Target, a bacterial ATP synthase F1 complex delta/epsilon subunit N-terminal domain-containing protein: MFLDVTMLSPVGVLFEGRARSVIVPGEQGEFEIMPFHKRILSRLVSGQLHIDEKSFPVHRGIIKVNQNRVTIVAEEE

Starting binder, a nanobody (VHH): DVQLVESGGGLVQPGGSLRLSCVASGFTFSKYIMGWVRQAPGKGLEWVSYIMGVGTALYADSVEGRFAISRDNAKNTLYLQMNRLKPEDTAVYYCAKEYLGFEITEEKLRFIAGQGTQVTVSS

Structure prediction before any mutation:
């Protein structure tokens, strides 16, 4: 039971692999993506993004979740 | 004023290709996320693709692998290369400045998108 996660930035791929959870800084607060999460497309705001124990600073971005595939496009400013 | 002018639509057979263009003015194009949204006959608005200021792109599942978004920041122009077109791709395609891929209402569309260009995929 894993998410297939790809995180992209202007300078390249920041993460590509499996994860148990992704925690993101959403517009209405931090929220968590786990396997079998509903389909979403959400804007990310400034904050810390977590892929399991790894942490990535985000200035803004987009997260798309569909059928355990997670795609994140982000700027780290 | 922000202005976005879409072009490149037309009638094409299934399996065909079209390349959409969008010329932008009134803002610093290179600093903004740009995108394409579409509205099929009798349907709501559907986001198609976003591209970050320096070219990182995101696609709707329905078009991934067939469509390619790109931008030329020197020409203030956004592109959408559409390959292997299907009848279900028939829609008015709008070029949009930031925000359109998430919460797209017809109200927001008027503020952040152009007039649209018609793509019709039919035998």
């Amino acid at each position: 039971m894993f998410l297939d996660v790809t995180m992209l930035s202007p300078v390249g791929v920041l993460f590509e692999g499996r994860a148990r959870s992704v925690i993101v800084p959403g517009e209405q607060g931090e929220f968590e993506i786990m396997p079998f999460h509903k389909r979403i497309l959400s804007r990310l705001v400034s904050g810390q993004l977590h892929i399991d124990e790894k942490s990535f600073p985000v200035h803004r971005g987009i997260i798309k979740v569909n059928q355990n595939r997670v795609t994140i496009v982000a700027e780290e400013e | 004023d922000v202005q976005l002018v879409e072009s490149g639509g037309g009638l094409v057979q299934p399996g065909g290709s079209l390349r959409l263009s969008c010329v932008a003015s009134g803002f610093t194009f290179s600093k903004y996320i740009m995108g394409w949204v579409r509205q099929a006959p009798g349907k709501g608005l559907e986001w198609v693709s976003y591209i970050m200021g320096v070219g990182t792109a995101l696609y709707a599942d329905s078009v991934e692998g067939r469509f390619a978004i790109s931008r030329d920041n020197a020409k203030n122009t956004l592109y959408l290369q559409m390959n292997r077109l299907k009848p279900e791709d028939t829609a008015v395609y709008y070029c949009a400045k930031e925000y359109l891929g998430f919460e797209i209402t017809e109200e927001k569309l008027r503020f952040i998108a152009g007039q649209g260009t018609q793509v019709t995929v039919s035998s």

The site lay mostly on the target's strands, where hydrophobic L8, L41, I62 and V73 sat among charged R60, K64 and E75. The binder covered the hydrophobic residues with W47, Y50, M52, T56, L58 and F102, while its D61 and E98 formed salt bridges with target K64 and R60, respectively. Numbering is sequential along each chain and follows no antibody scheme. All structures and outcomes here are a structural model's predictions, plausible but untested by experiment. Each variant was made from, and compared with, the working design, meaning the best binder up to that point.

The first variant combined M52F, T56F and F102L. In the binder's CDR2, M52 had touched target V73, A74 and E75, and T56 had touched target L8 and V73; in CDR3, F102 had rested on target L41. The variant scored below the starting design. The model could not place it reliably, perhaps because two new rings crowded the surface around target V73.

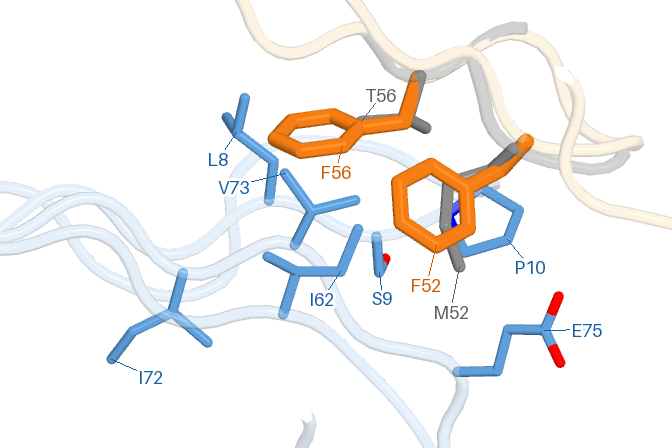
M52F and T56F near target L8, I62, V73 and E75, with old side chains in gray, new ones in orange and target residues in blue. These views use one predicted model apiece and draw its polar contacts as dashes; the discussion ignores those that don't recur across predictions.

M52F was next joined by V54K and G101P. Beyond the methionine's contacts, V54 had met target P10, and G101 had grazed target L41. By the model, this variant was less likely to bind. No dependable pose emerged to show which mutation was responsible.

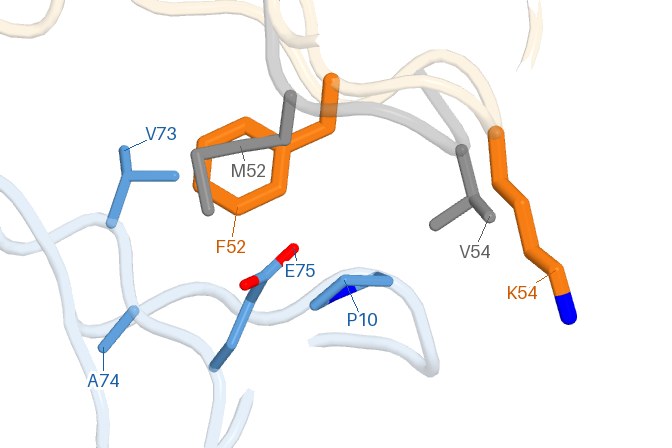
M52F and V54K beside target P10, V73, A74 and E75.

K31W replaced a CDR1 lysine that only just reached target R60. It scored about level with the working design and was not kept. The tryptophan also merely brushed R60, and binder Y50 lost its contact with target I62. Position 31 probably lay too far out for a large ring to gain much.

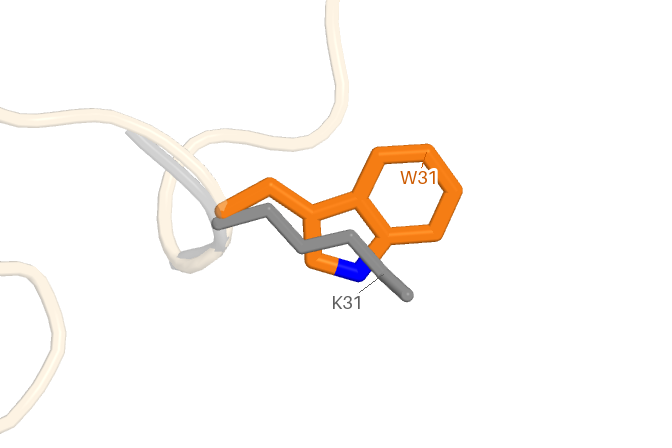
K31W, with no target residue near enough to be drawn.

Y50D, E98Y and G101W together altered a tyrosine lying against target I62, the glutamate paired with target R60, and the glycine near target L41. The combination scored below the working design and had no well-defined pose. Losing both an aromatic contact and a charge pair was a plausible cause, as was the added bulk at 101.

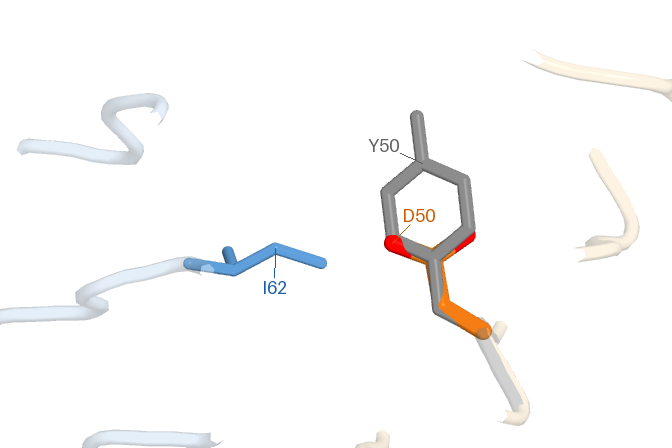
Y50D next to target I62.

Another variant carried M52F, L58F and F102L. L58 had nestled among target I62, K64, T71 and V73, sharing V73 with M52, while F102 had covered target L41. The model judged binding less likely and found no convincing placement. Two rings may have been too much for this stretch of strands.

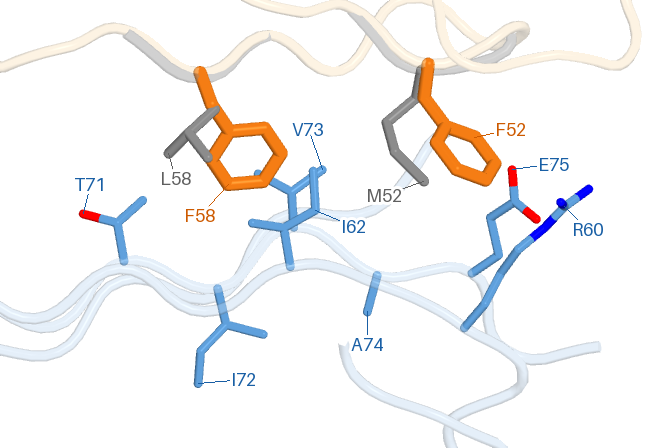
L58F and M52F with target I62, T71, V73 and E75.

M52F was then made alone, changing only the side chain over target V73, A74 and E75. It scored below the working design, with its position on the target unresolved. This mutation was therefore enough to do harm, and the earlier variants containing it said little about their other mutations. A flexible methionine can probably follow this surface in a way that a rigid ring cannot.

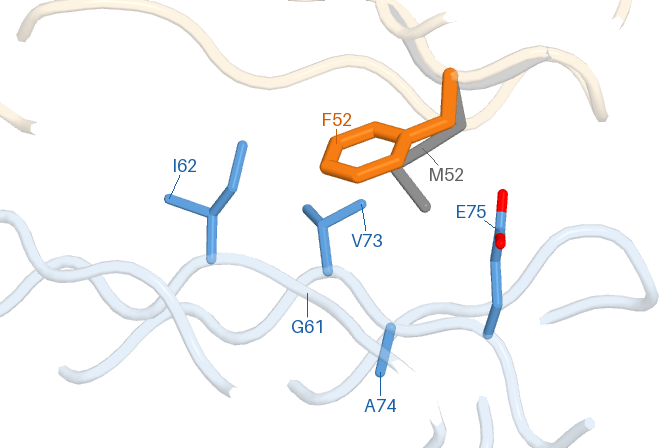
M52F among target G61, I62, V73, A74 and E75.

L58D, Y59W and Y99M came as a set. L58 had sat in the patch around target I62 and V73, Y59 had made a backbone hydrogen bond to target K64, and Y99 had no consistent partner. The result was less likely to bind, by the model, and lacked a settled pose. Burying an aspartate against hydrophobic side chains is costly, which made L58D a reasonable suspect, though it was not tested alone.

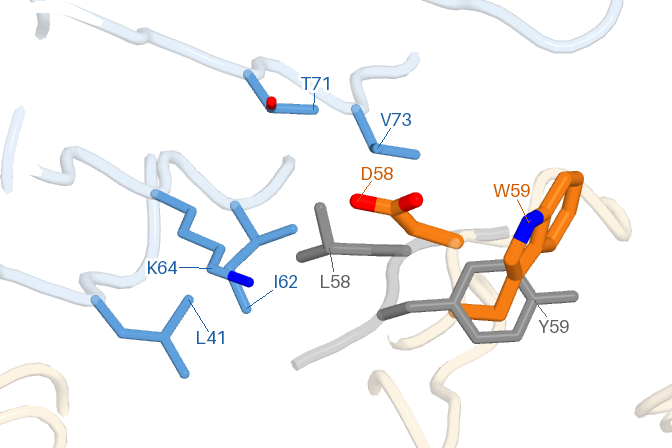
L58D and Y59W near target L41, I62, K64, T71 and V73.

G53K, L100V and F102L changed two residues with no regular target contact, plus the phenylalanine on target L41. This variant scored above the starting design and became the working design.

K53 lay against target E75 and made a backbone hydrogen bond to it, although its positive charge came close to target R60. V100 met target L41, S42 and I62, and L102 spread across target R39, I40 and L41. Binder E98 also gained contact with target R43, including a backbone hydrogen bond. The smaller hydrophobic side chains may have let CDR3 settle along that strand, but no single mutation could be given the credit.

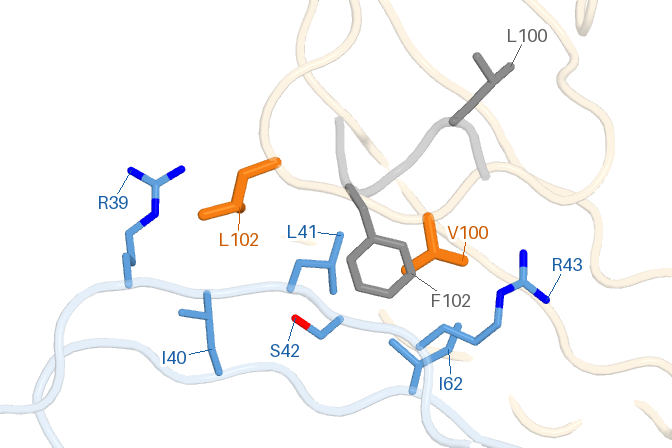
F102L and L100V with target R39, I40, L41, S42, R43 and I62.

V54K, now on its own, replaced the valine touching target P10. The model rated it more likely to bind, and it was carried forward. The lysine kept the P10 contact, leaned on target E75 with a backbone hydrogen bond, and formed another hydrogen bond to the backbone of target E77. A long, positive side chain seemed to suit this acidic end of the target. Its earlier pairing with M52F and G101P may have masked the benefit, though the surrounding design had also changed.

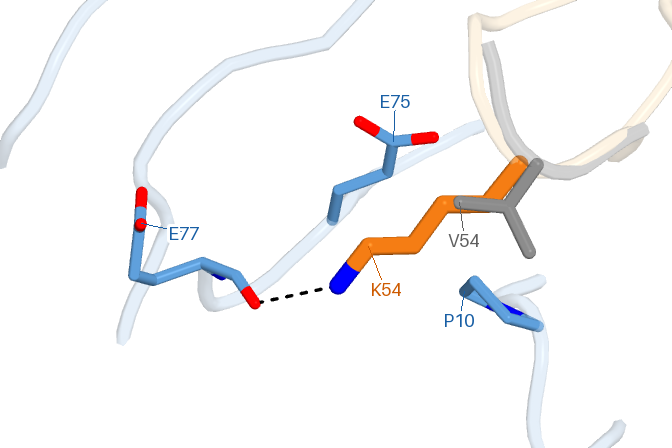
V54K beside target P10, E75 and E77.

Y50D alone removed a ring that by now touched both target L41 and I62. The variant scored far below the working design and could not be placed with any certainty. A short, charged aspartate was presumably a poor cover for two hydrophobic side chains.

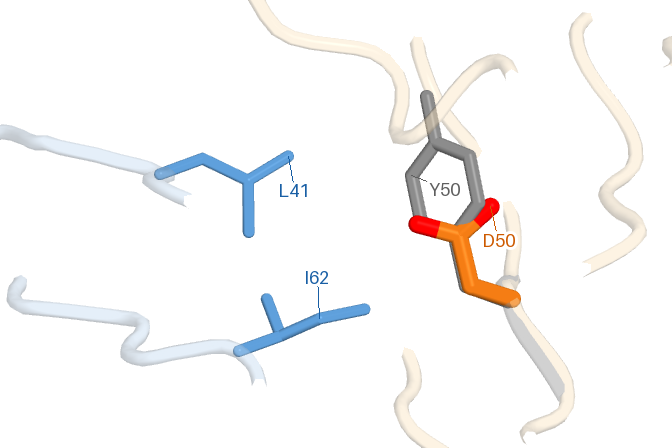
Y50D facing target L41 and I62.

L58W enlarged the residue seated among target I62, K64, T71 and V73. Binding became much less likely, by the model, and no clear pose remained. The indole was probably too large for the space that leucine had filled.

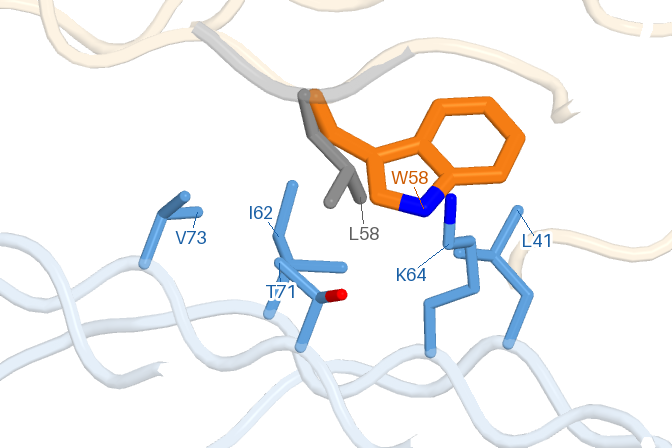
L58W with target L41, I62, K64, T71 and V73.

T56H exchanged a threonine that lay against target L8, S9 and V73. It scored far below the working design, and the model settled on no arrangement for the complex. Together with the earlier variant containing T56F, this suggested that there was little room for a ring here.

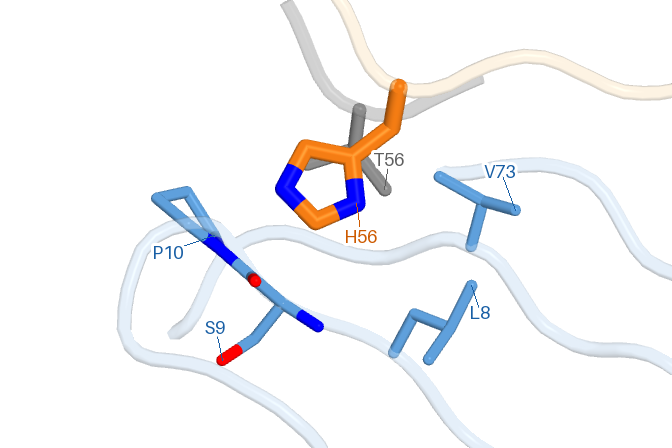
T56H near target L8, S9, P10 and V73.

E98W replaced a glutamate that now held target R43 through a salt bridge, a backbone hydrogen bond and close packing. The model found this variant much less likely to bind and gave it no trustworthy pose. Tryptophan could not supply the charge pair, and its bulk may also have disturbed CDR3.

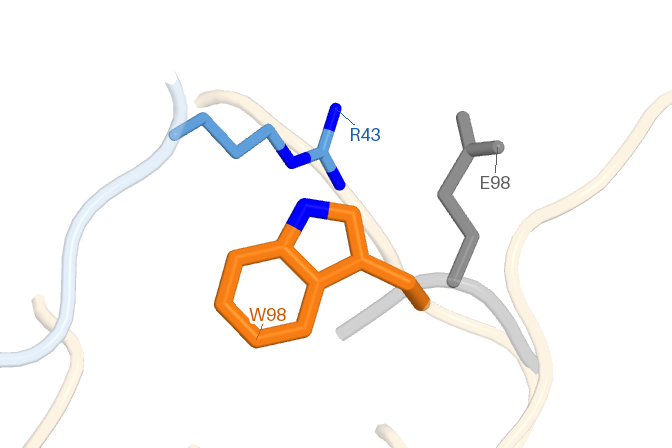
E98W next to target R43.

Y59F took the hydroxyl off a residue whose link to the target was a backbone hydrogen bond to K64. The variant scored about the same, so the working design kept its tyrosine. Phenylalanine made the same bond, which suggested that the hydroxyl added little at the interface.

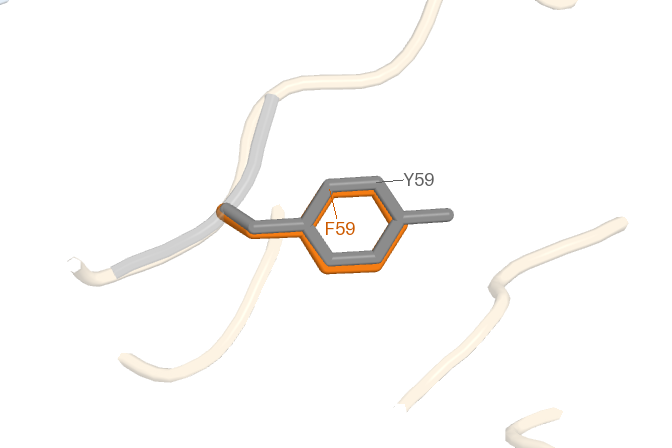
Y59F, with no target residue within drawing range.

G101H added a side chain where glycine had skimmed target L41. This put the variant far below the working design. The histidine made only glancing contact with target E27. Binder Y99 gained contacts with target L41 and S42, including a hydrogen bond to the L41 backbone, but binder V100 lost target L41, binder I33 lost target I62, and binder K54 lost its bond to target E77. Glycine may have allowed a loop shape on which the wider fit depended.

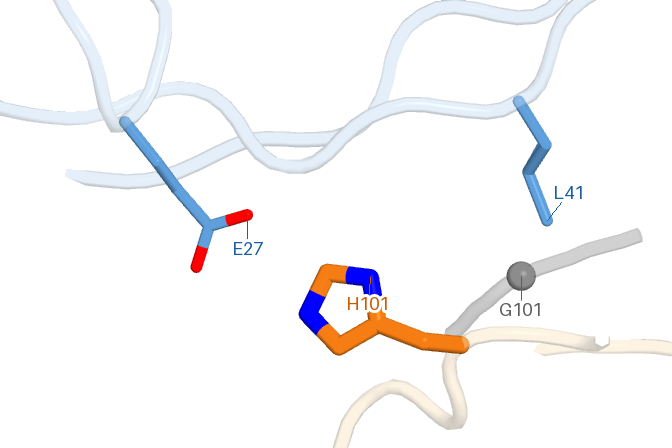
G101H with target E27 and L41.

L58I swapped the leucine on target I62, K64, T71 and V73 for its isomer. By the model it was more likely to bind, and it entered the working design. Isoleucine touched the same residues, so the contacts did not explain the gain. Branching closer to the backbone may have given a snugger fit at the same volume.

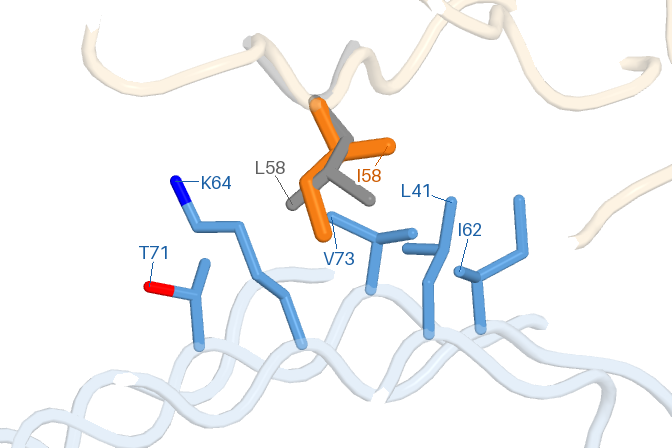
L58I among target L41, I62, K64, T71 and V73.

M52W, Y59E and G101L were applied together. M52 by now spanned target R60, G61, I62, V73 and E75, Y59 retained its backbone bond to target K64, and G101 lay at the fringe of target L41. The variant scored far below the working design, with no reliable pose. Added bulk at 52 or 101 would fit the earlier results, but the three effects could not be separated.

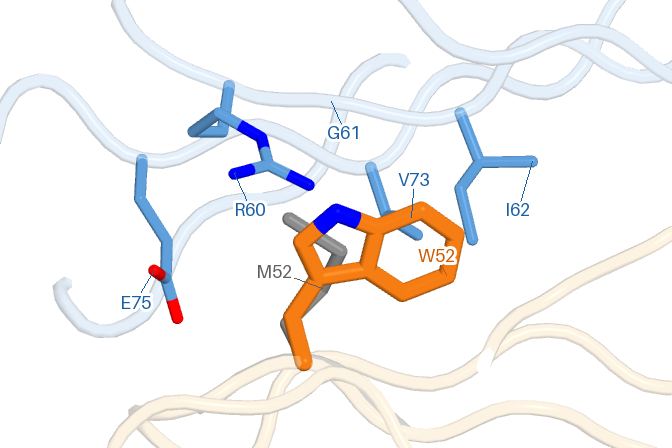
M52W near target R60, G61, I62, V73 and E75.

M52F was tried alone again, with the methionine now reaching from target R60 and I62 across to V73 and E75. The model made it much less likely to bind and left its placement uncertain. The changes elsewhere had apparently opened no room for a ring.

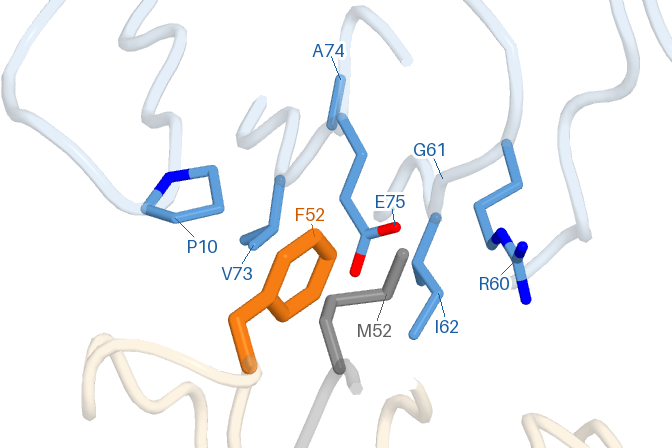
M52F with target P10, R60, I62, V73 and E75.

K53L replaced a lysine that made a backbone hydrogen bond to target E75. The variant scored above the working design and took its place. Leucine preserved that bond and added contact with target R60. It could probably lie along the arginine's hydrocarbon stem without the repulsion that a lysine would meet.

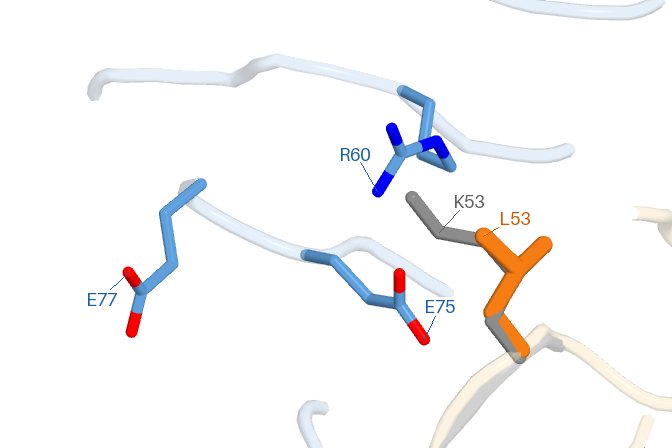
K53L beside target R60, E75 and E77.

The best design overall carried G53L, V54K, L58I, L100V and F102L. It scored far above the start, and its interface was predicted with confidence.

Final binder: DVQLVESGGGLVQPGGSLRLSCVASGFTFSKYIMGWVRQAPGKGLEWVSYIMLKGTAIYADSVEGRFAISRDNAKNTLYLQMNRLKPEDTAVYYCAKEYVGLEITEEKLRFIAGQGTQVTVSS

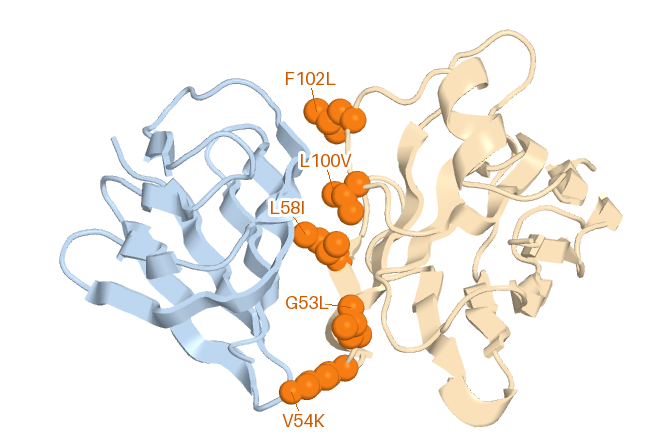
The whole final complex, with the target in pale blue, the binder in pale orange and the side chains that differ from the start as orange spheres.

The predictions favored a closely fitted hydrophobic center over target L41, I62 and V73. On the binder, that meant aromatic W47 and Y50, flexible methionine at 52, small threonine at 56 and isoleucine at 58. In CDR3, they favored glycine at 101 between aliphatic V100 and L102, although those two were adopted only as part of a group.

Around this center, the favored binder matched the target's charges: its D61 and E64 paired with target K64, its E98 paired with target R43, and its K54 lay by target E75. Binder positions 53, 54 and 59 contributed backbone hydrogen bonds, with leucine preferred to lysine at 53, beside target R60. The changes to avoid, by the model, were rings at 52 or 56, tryptophan at 58 or 98, aspartate at 50 and probably at 58, and a bulky side chain at 101.